Designing a helical minibinder against a SpoVG family protein

The chemical problem at this site is to cover a surface of strands and loops on which valine, leucine and proline side chains lie among charged residues and exposed backbone groups. A binder has to bury the nonpolar parts without depriving the polar ones of partners. The target is a SpoVG family protein from an unclassified Candidatus Omnitrophota bacterium. The structures are computed, and every effect on binding is a prediction from a modelled interface, not a measurement.

Target sequence: MRPDQSTTPLSISEVDIIPVKPRNGLIAFASCVVNGQLYLGNIAIHTRLDGSGYRLVFPVKVLPNGKEIQCVPPVTRQAGDRLLEAIVEKFEALIASAKRDEDVASTARQPGGSHGNGSASTP

Starting binder sequence: MESKEEEKKFLKEIAEEMLQQLKILREIFEEEEFDDEEDEYSLENLKIILDDIDDLIEAVKETDDIELLEFVLELKKEWYKLYMEVVEKRLN

In silico complex, binder last:
Amino acid sequence: MRPDQSTTPLSISEVDIIPVKPRNGLIAFASCVVNGQLYLGNIAIHTRLDGSGYRLVFPVKVLPNGKEIQCVPPVTRQAGDRLLEAIVEKFEALIASAKRDEDVASTARQPGGSHGNGSASTP
Amino acid sequence: MESKEEEKKFLKEIAEEMLQQLKILREIFEEEEFDDEEDEYSLENLKIILDDIDDLIEAVKETDDIELLEFVLELKKEWYKLYMEVVEKRLN
């Protein structure tokens, strides 16, 4: 018997999100590492037009003969779903952290903050 | 002026990325069981990849680099084997 087997062969790590000014549904770019070996970068994150969530757009490379190829389409639904889930999780964590920082700053000023010229508090 | 060597390097890097993707995908297919709907989804994406490799082969032919051509032909052969494994799994 093999007592030690992996049940999750697809590992998504080092997820990095670069938010951009929203334009035509584009809201961010993402990068990640698959199974510790394959870097995927320049993945565009778009909101869906119907507001039902997010979709990923993978980069295209242009060959010397002018033809375009999709270098890294997710082959399986599992792979596509795992990539989307990992990227969206990181994106939403980033949004939540930014919201918490705004709430803390606002709350700290109101409940006991001092009023002075900006030198005694945040300028 | 040095665009020929840059083209070969670029094409080789693409082929190597596709080889790494194949290795990851083989691990997934060996360790997980897929239902018929997921196999159909995979077949459509595998066809896209095979078409991309055909375009890569055409670009590599223009370089006259026989070793690179042999590499991308072997790459297509290995991706096609995976495609056929999924096809055969669906039939039985």

The 92-residue binder engages the target mainly through its first two helices. Helix 1 runs from the target's Pro64 and Lys61 past Val72 and Leu38 toward Pro9. Helix 2 follows the target's Arg77 back through Val75, Pro73 and Ile69 to Leu63. Each trial makes its replacements in the running best, initially the starting design, and is compared with it.

Trial 1 combines p.Glu32Thr and p.Ala59Asp, and ranks lower. The binder's Glu32, in a loop, only grazes the target's Thr7 and Gln78, while Ala59 in helix 2 rests against the target's Leu63. The variant cannot be placed reliably, so there are no new contacts to read. A carboxylate beside leucine could be costly, but the two replacements cannot be separated. Neither is kept.

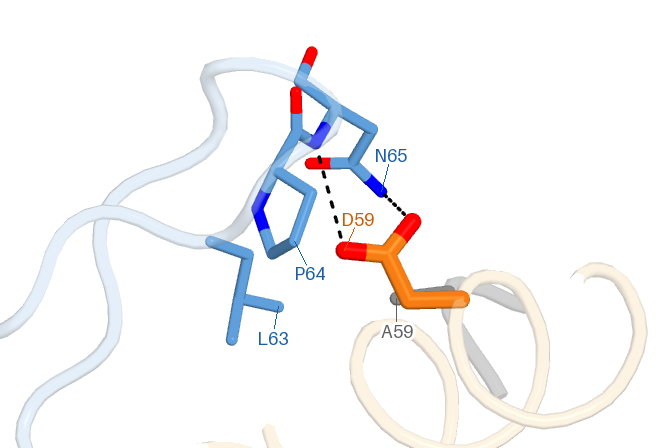
The binder's p.Ala59Asp near target Leu63, Pro64 and Asn65, with the old side chain gray, the new one orange and target residues blue. Dashes in these pictures mark polar contacts in a single prediction; the text goes by what most predictions agree on, which may be fewer bonds.

Trial 2 tests p.Asp52Ile, which ranks far lower and is discarded. The binder's Asp52, in helix 2, lies against the target's Ile69 and hydrogen-bonds to the backbone of Gln70. With isoleucine, the predicted arrangement becomes uncertain. A nonpolar partner for Ile69 looks reasonable, but its side chain cannot make that hydrogen bond, which suggests the position needs a polar tip.

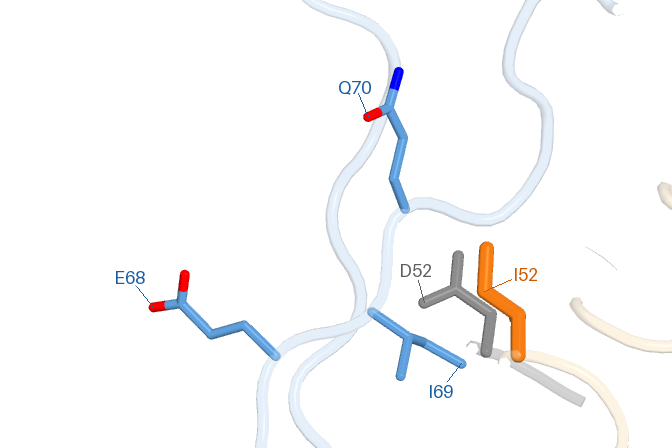
The binder's p.Asp52Ile beside target Glu68, Ile69 and Gln70.

In trial 3, p.Ile28Tyr with p.Asp55His ranks about level. In helix 1, residue 28 leaves the target's Pro9 for Thr76 and Gln78, hydrogen-bonding to the latter. In helix 2, His55 touches the target's Lys67 and Ile69 but gives up the aspartate's salt bridge to Lys67. The binder's Ile24 also loses the target's Val34. Gains and losses may cancel, and the starting design remains the running best.

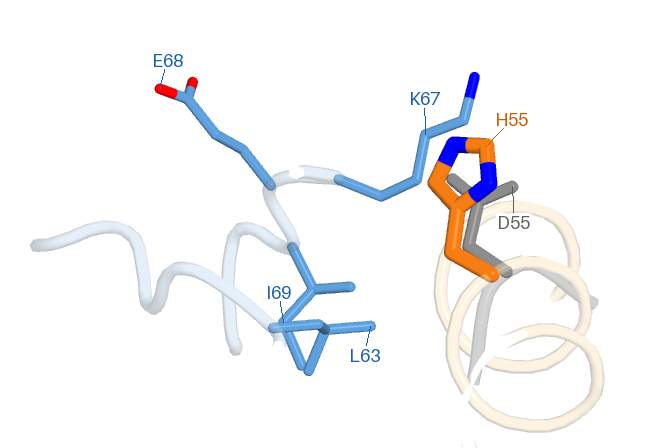
The binder's p.Asp55His with target Leu63, Lys67, Glu68 and Ile69.

Trial 4 introduces p.Gln21His, and the design ranks far higher. The binder's Gln21, in helix 1, lies against the target's Val72 and hydrogen-bonds to the backbone of Pro73. Histidine preserves both interactions and adds packing against Pro73. Its ring probably suits this spot because it offers a flat face to nonpolar neighbours and a hydrogen bond from its edge. The gain comes even though the binder's Asn45 loses a bond to the target's Pro74 backbone and Trp79 parts from the target's Val75. His21 is carried forward.

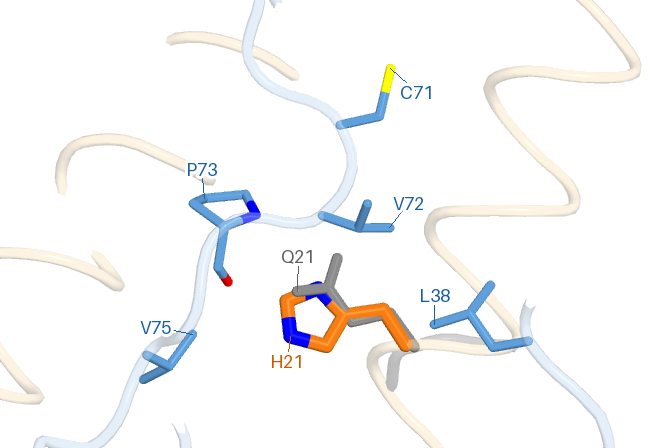
The binder's p.Gln21His among target Leu38, Cys71, Val72, Pro73 and Val75.

The replacement in trial 5, p.Leu25Ile, is expected to hurt. Both side chains meet the target's Val75 from helix 1. The binder's Trp79 regains that same valine, while Ile14 loses the target's Cys71. Rearranging the same atoms may shift how the helix sits, but the contacts offer no clear explanation. Leu25 stays.

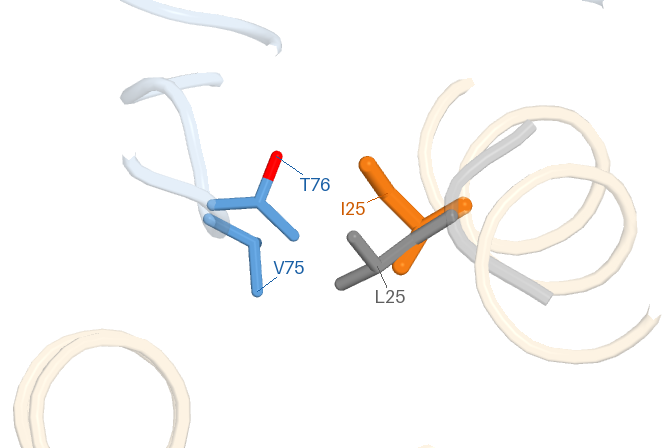
The binder's p.Leu25Ile beside target Val75 and Thr76.

Trial 6 pairs p.Ile24Leu with p.Tyr41Met and ranks lower. In helix 1, Leu24 holds the target's Val34 and Asn35 but lets go of Leu38. In helix 2, Tyr41 spans the target's Val75, Thr76 and Arg77, whereas methionine reaches only Arg77. The binder's Ile49 also loses the target's Pro73. Thinner coverage is a plausible cause, though either replacement could be responsible, and both are dropped.

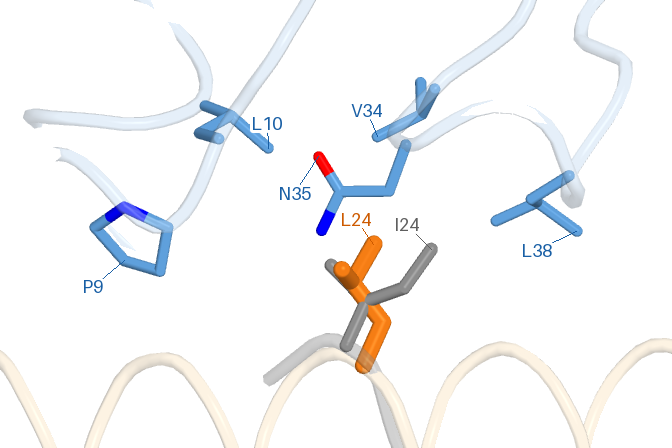
The binder's p.Ile24Leu with target Pro9, Leu10, Val34, Asn35 and Leu38.

For trial 7, p.Glu32Arg and p.Leu56Trp together are expected to hurt. The binder's Glu32 by now rests on the target's Pro9, and arginine trades this for a glancing contact with Gln78. In helix 2, Trp56 skims the target's Leu63 just as leucine does, so its bulk adds little. Among other shifts, the binder's Glu31 loses Pro9 too, and a backbone hydrogen bond to the target's Val75 passes from the binder's Asn45 to Ser42. The pair is set aside.

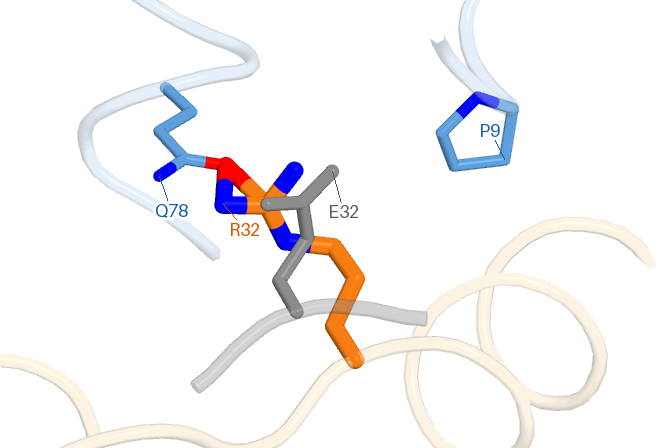
The binder's p.Glu32Arg with target Pro9 and Gln78.

With p.Gln20Ala, trial 8 leaves the ranking essentially unchanged. The binder's Gln20, in helix 1, only brushes the target's Gln37 and Leu38, and alanine settles against Leu38. The glutamine's amide seems to contribute little. The running best is unaltered.

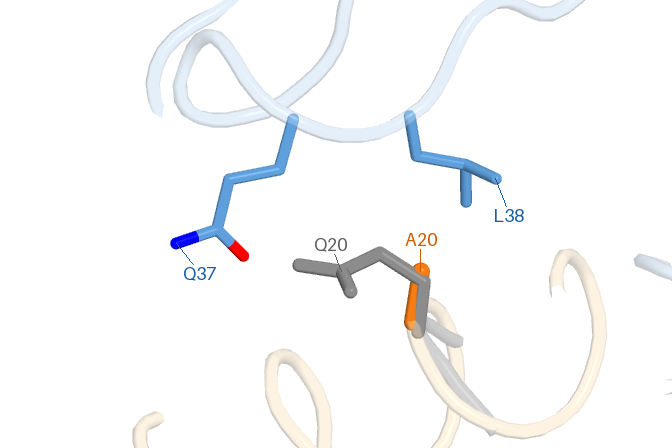
The binder's p.Gln20Ala beside target Gln37 and Leu38.

Trial 9 joins p.Gln20Met to p.Ala59Asp and ranks about the same. Met20 makes fuller contact with the target's Gln37 and Leu38. Asp59 leaves the target's Leu63 for Pro64 and Asn65, hydrogen-bonding to both the backbone and side chain of Asn65. The binder's Glu38 also gains the target's Thr76 and Arg77. Aspartate can thus be accommodated at 59 in this setting, which cautions against blaming it for trial 1. New polar bonds may merely replace bonds to water, and the pair is not adopted.

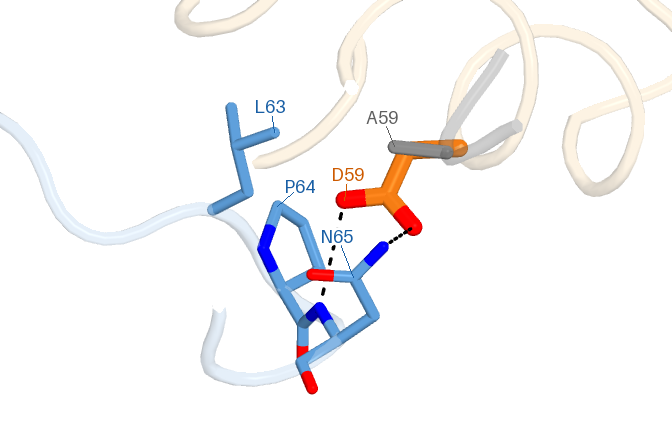
The binder's p.Ala59Asp with target Leu63, Pro64 and Asn65.

In trial 10, p.Leu25Trp and p.Leu56Ile send the design far lower in the ranking. The binder's Leu25 sits against the target's Val75, while Leu56 hardly reaches the target's Leu63. No dependable arrangement emerges for the variant. An indole may be too large for the space beside Val75, although a branched side chain at 56 could also disturb helix 2. Both are left behind.

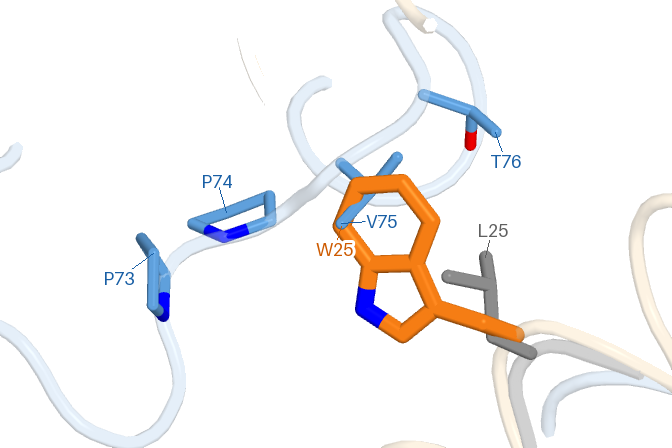
The binder's p.Leu25Trp, with the variant laid onto the earlier design's pose, near target Pro73, Pro74, Val75 and Thr76.

Trial 11 makes p.Ile28Glu and p.Asp52Asn, a pair expected to help. Residue 28 exchanges the target's Pro9 for packing and a hydrogen bond with Thr76, whose hydroxyl is a natural partner for carboxylate. Asn52 retains the contact with the target's Ile69 and the bond to the Gln70 backbone, consistent with the polar requirement inferred in trial 2. Nearby, the binder's Asp55 gains the target's Ile69 and Glu58 forms a salt bridge with Lys67, while the binder's Tyr41 loses the target's Val75. The credit is shared, and both replacements enter the running best.

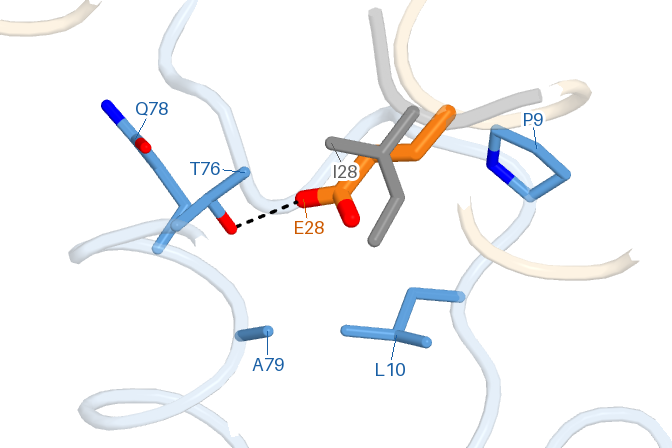
The binder's p.Ile28Glu with target Pro9, Leu10, Thr76, Gln78 and Ala79.

Trial 12 brings p.Glu17Asp and p.Leu25Val, and ranks higher. In helix 1, the shorter Asp17 abandons a salt bridge with the target's Lys61 and lies against Leu38. Val25 still meets the target's Val75, now joined by the binder's Ser42 and Trp79. The binder's Glu28 packs less against the target's Thr76, and Glu58 loses its bridge to Lys67. Smaller side chains may let the helices seat better, outweighing those ion pairs. Branching at 25 is unlikely to be the reason, since isoleucine ranks lower, and neither replacement is tested alone. Both are carried forward.

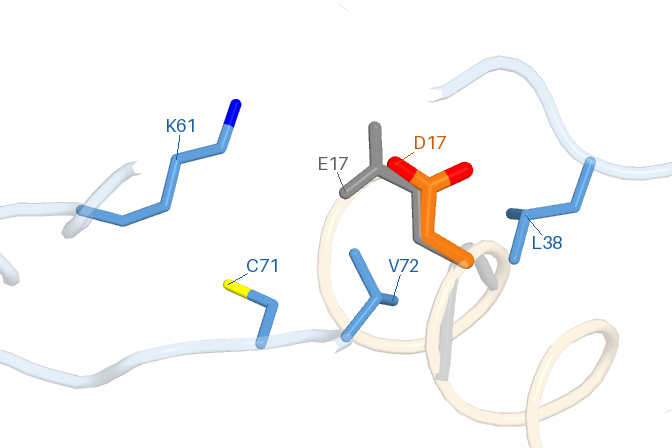
The binder's p.Glu17Asp with target Leu38, Lys61, Cys71 and Val72.

In trial 13, p.Phe10Tyr with p.Glu31Lys makes no appreciable difference to the ranking. Both lie in helix 1. Tyr10 keeps the target's Lys61 and trades Leu63 for Val62, hydrogen-bonding to its backbone. Lys31 loses the glutamate's faint contact with the target's Pro9, and the binder's Glu38 gains a salt bridge to the target's Arg77. The added polar contacts bring no net predicted benefit, and neither replacement is retained.

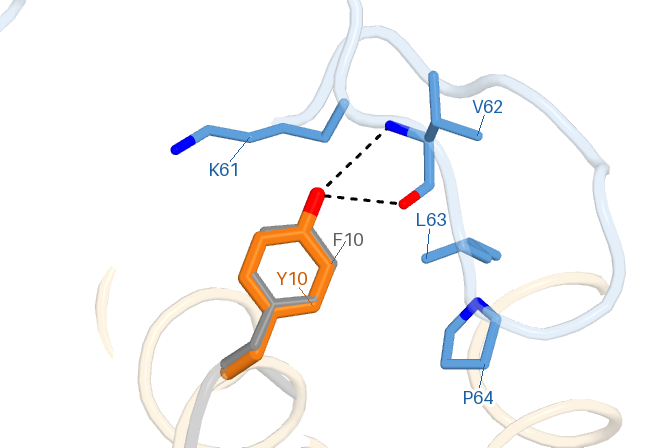
The binder's p.Phe10Tyr with target Lys61, Val62, Leu63 and Pro64.

Trial 14 reverses a charge with p.Glu7Lys and ranks about level. Early in helix 1, either side chain leans on the target's Pro64, which the binder's Phe10 now also reaches. The contact probably uses the aliphatic stem common to both, leaving the charge unimportant. Glu7 remains.

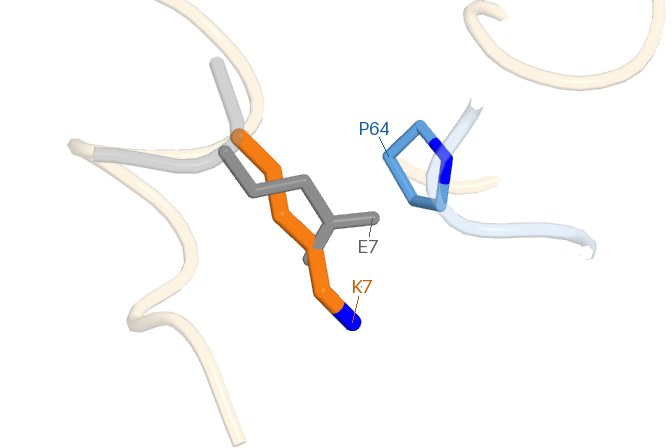
The binder's p.Glu7Lys beside target Pro64.

The replacement in trial 15, p.Glu78Lys, is expected to be neutral. This binder position, in helix 3, has no persistent contact with the target in either form, which fits the result. The binder's Ser42 slips off the target's Val75 without evident cost. The running best stands.

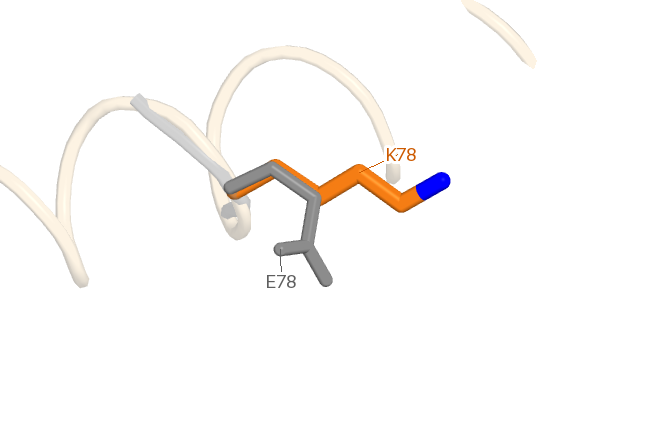
The binder's p.Glu78Lys, with no target residue close enough to be drawn.

Trial 16 tests p.Met18Val, which ranks far lower and is rejected. The binder's Met18 extends from helix 1 to the target's Cys71, and valine makes no lasting target contact. The binder's Ile14 loses Cys71 as well, while Glu32 and Ser42 lose the target's Pro9 and Val75, respectively. New contacts from the binder's Gln20 and Tyr41 do not compensate. Methionine's long, flexible side chain appears to fill a space that valine cannot reach.

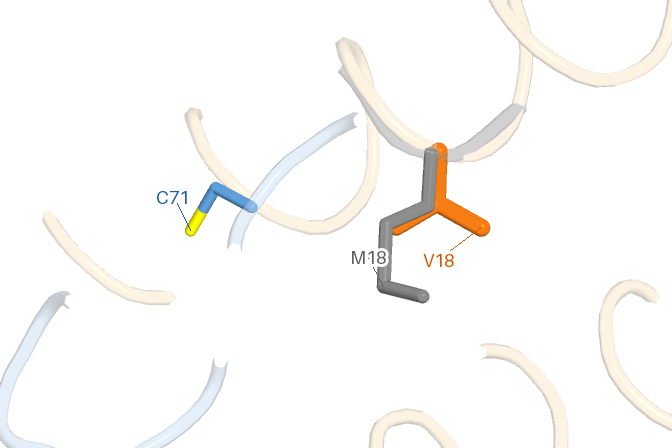
The binder's p.Met18Val with target Cys71.

Trial 17 combines p.Phe10Tyr with p.Gln20Ile, and the ranking hardly moves. Tyr10 again bonds to the target's Val62 backbone at the expense of Leu63, while Ile20 adds the target's Gln37 to the existing Leu38 contact. The binder's Glu38 gains a hydrogen bond to the target's Gln78, and Ser42 loses the target's Val75. Positions 10 and 20 appear tolerant of the replacements tried, and these are not kept.

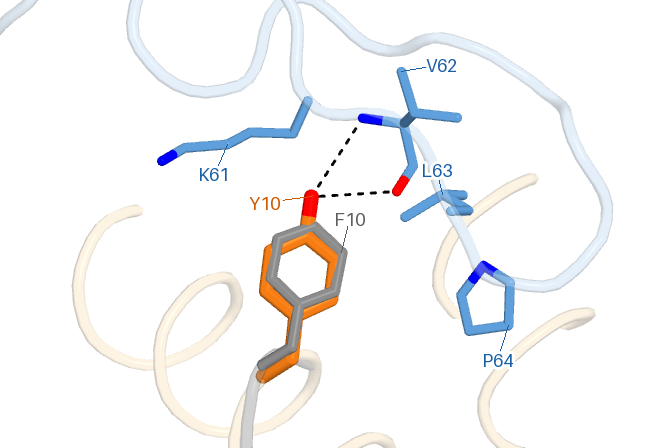
The binder's p.Phe10Tyr alongside target Lys61, Val62, Leu63 and Pro64.

In trial 18, p.Phe29Met and p.Leu56Val are expected to hurt badly. The binder's Phe29, in helix 1, presses against the target's Thr76, whereas methionine only skims Val75 and Thr76. Val56 remains marginal, near the target's Leu63 and Ile69. Other contacts reshuffle, including the loss of the target's Cys71 by the binder's Ile14. Losing a broad aromatic face is a plausible cause, but every pair that alters Leu56 ranks lower, so that position may matter too. Neither replacement is adopted.

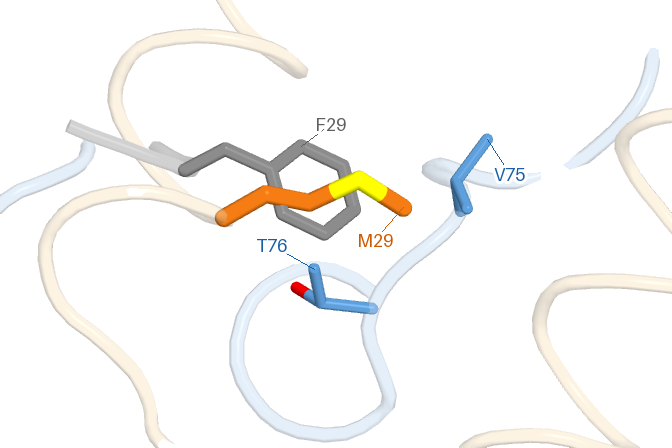
The binder's p.Phe29Met beside target Val75 and Thr76.

The best design overall is the one from trial 12, carrying p.Glu17Asp, p.Gln21His, p.Leu25Val, p.Ile28Glu and p.Asp52Asn. It ranks far higher than the start, and its interface is predicted with confidence.

Final binder sequence: MESKEEEKKFLKEIAEDMLQHLKIVREEFEEEEFDDEEDEYSLENLKIILDNIDDLIEAVKETDDIELLEFVLELKKEWYKLYMEVVEKRLN

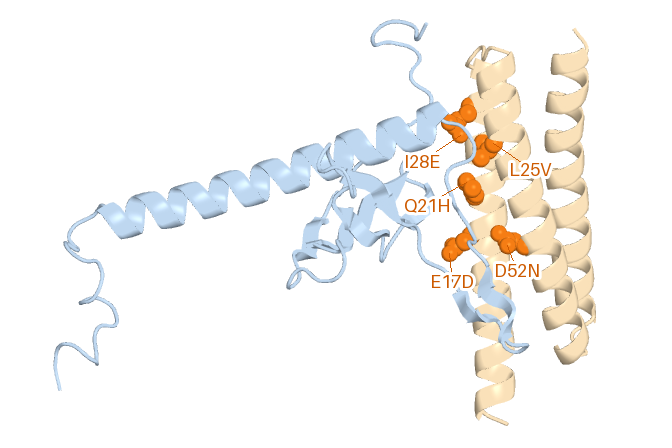
The whole final complex, with the target pale blue, the binder pale orange and side chains that differ from the start shown as orange spheres.

The predictions favor a binder that fits closely along the target's Ile69 to Thr76 and satisfies its backbone. The clearest preferences are histidine at binder position 21, packing and hydrogen-bonding at the target's Pro73; a long nonpolar side chain at 18, reaching the target's Cys71; and a small polar residue at 52, bonding to the target's Gln70 backbone. Paired replacements give weaker support for the binder's Val25 against the target's Val75, Asp17 near Leu38, Glu28 bonding to Thr76, Ile24 against Val34 and Leu38, and aromatic rings at 29 and 41 around Thr76.

The predictions argue against shortening the binder's Met18 to valine, putting isoleucine at 25 or 52 and, less certainly, adding bulk at 25 or disturbing Glu32 and Leu56. The replacements tried at binder positions 7, 10, 20 and 78 offer little. Extra salt bridges and hydrogen bonds at the rim do not reliably raise the ranking, so a close fit at the centre of the site comes first.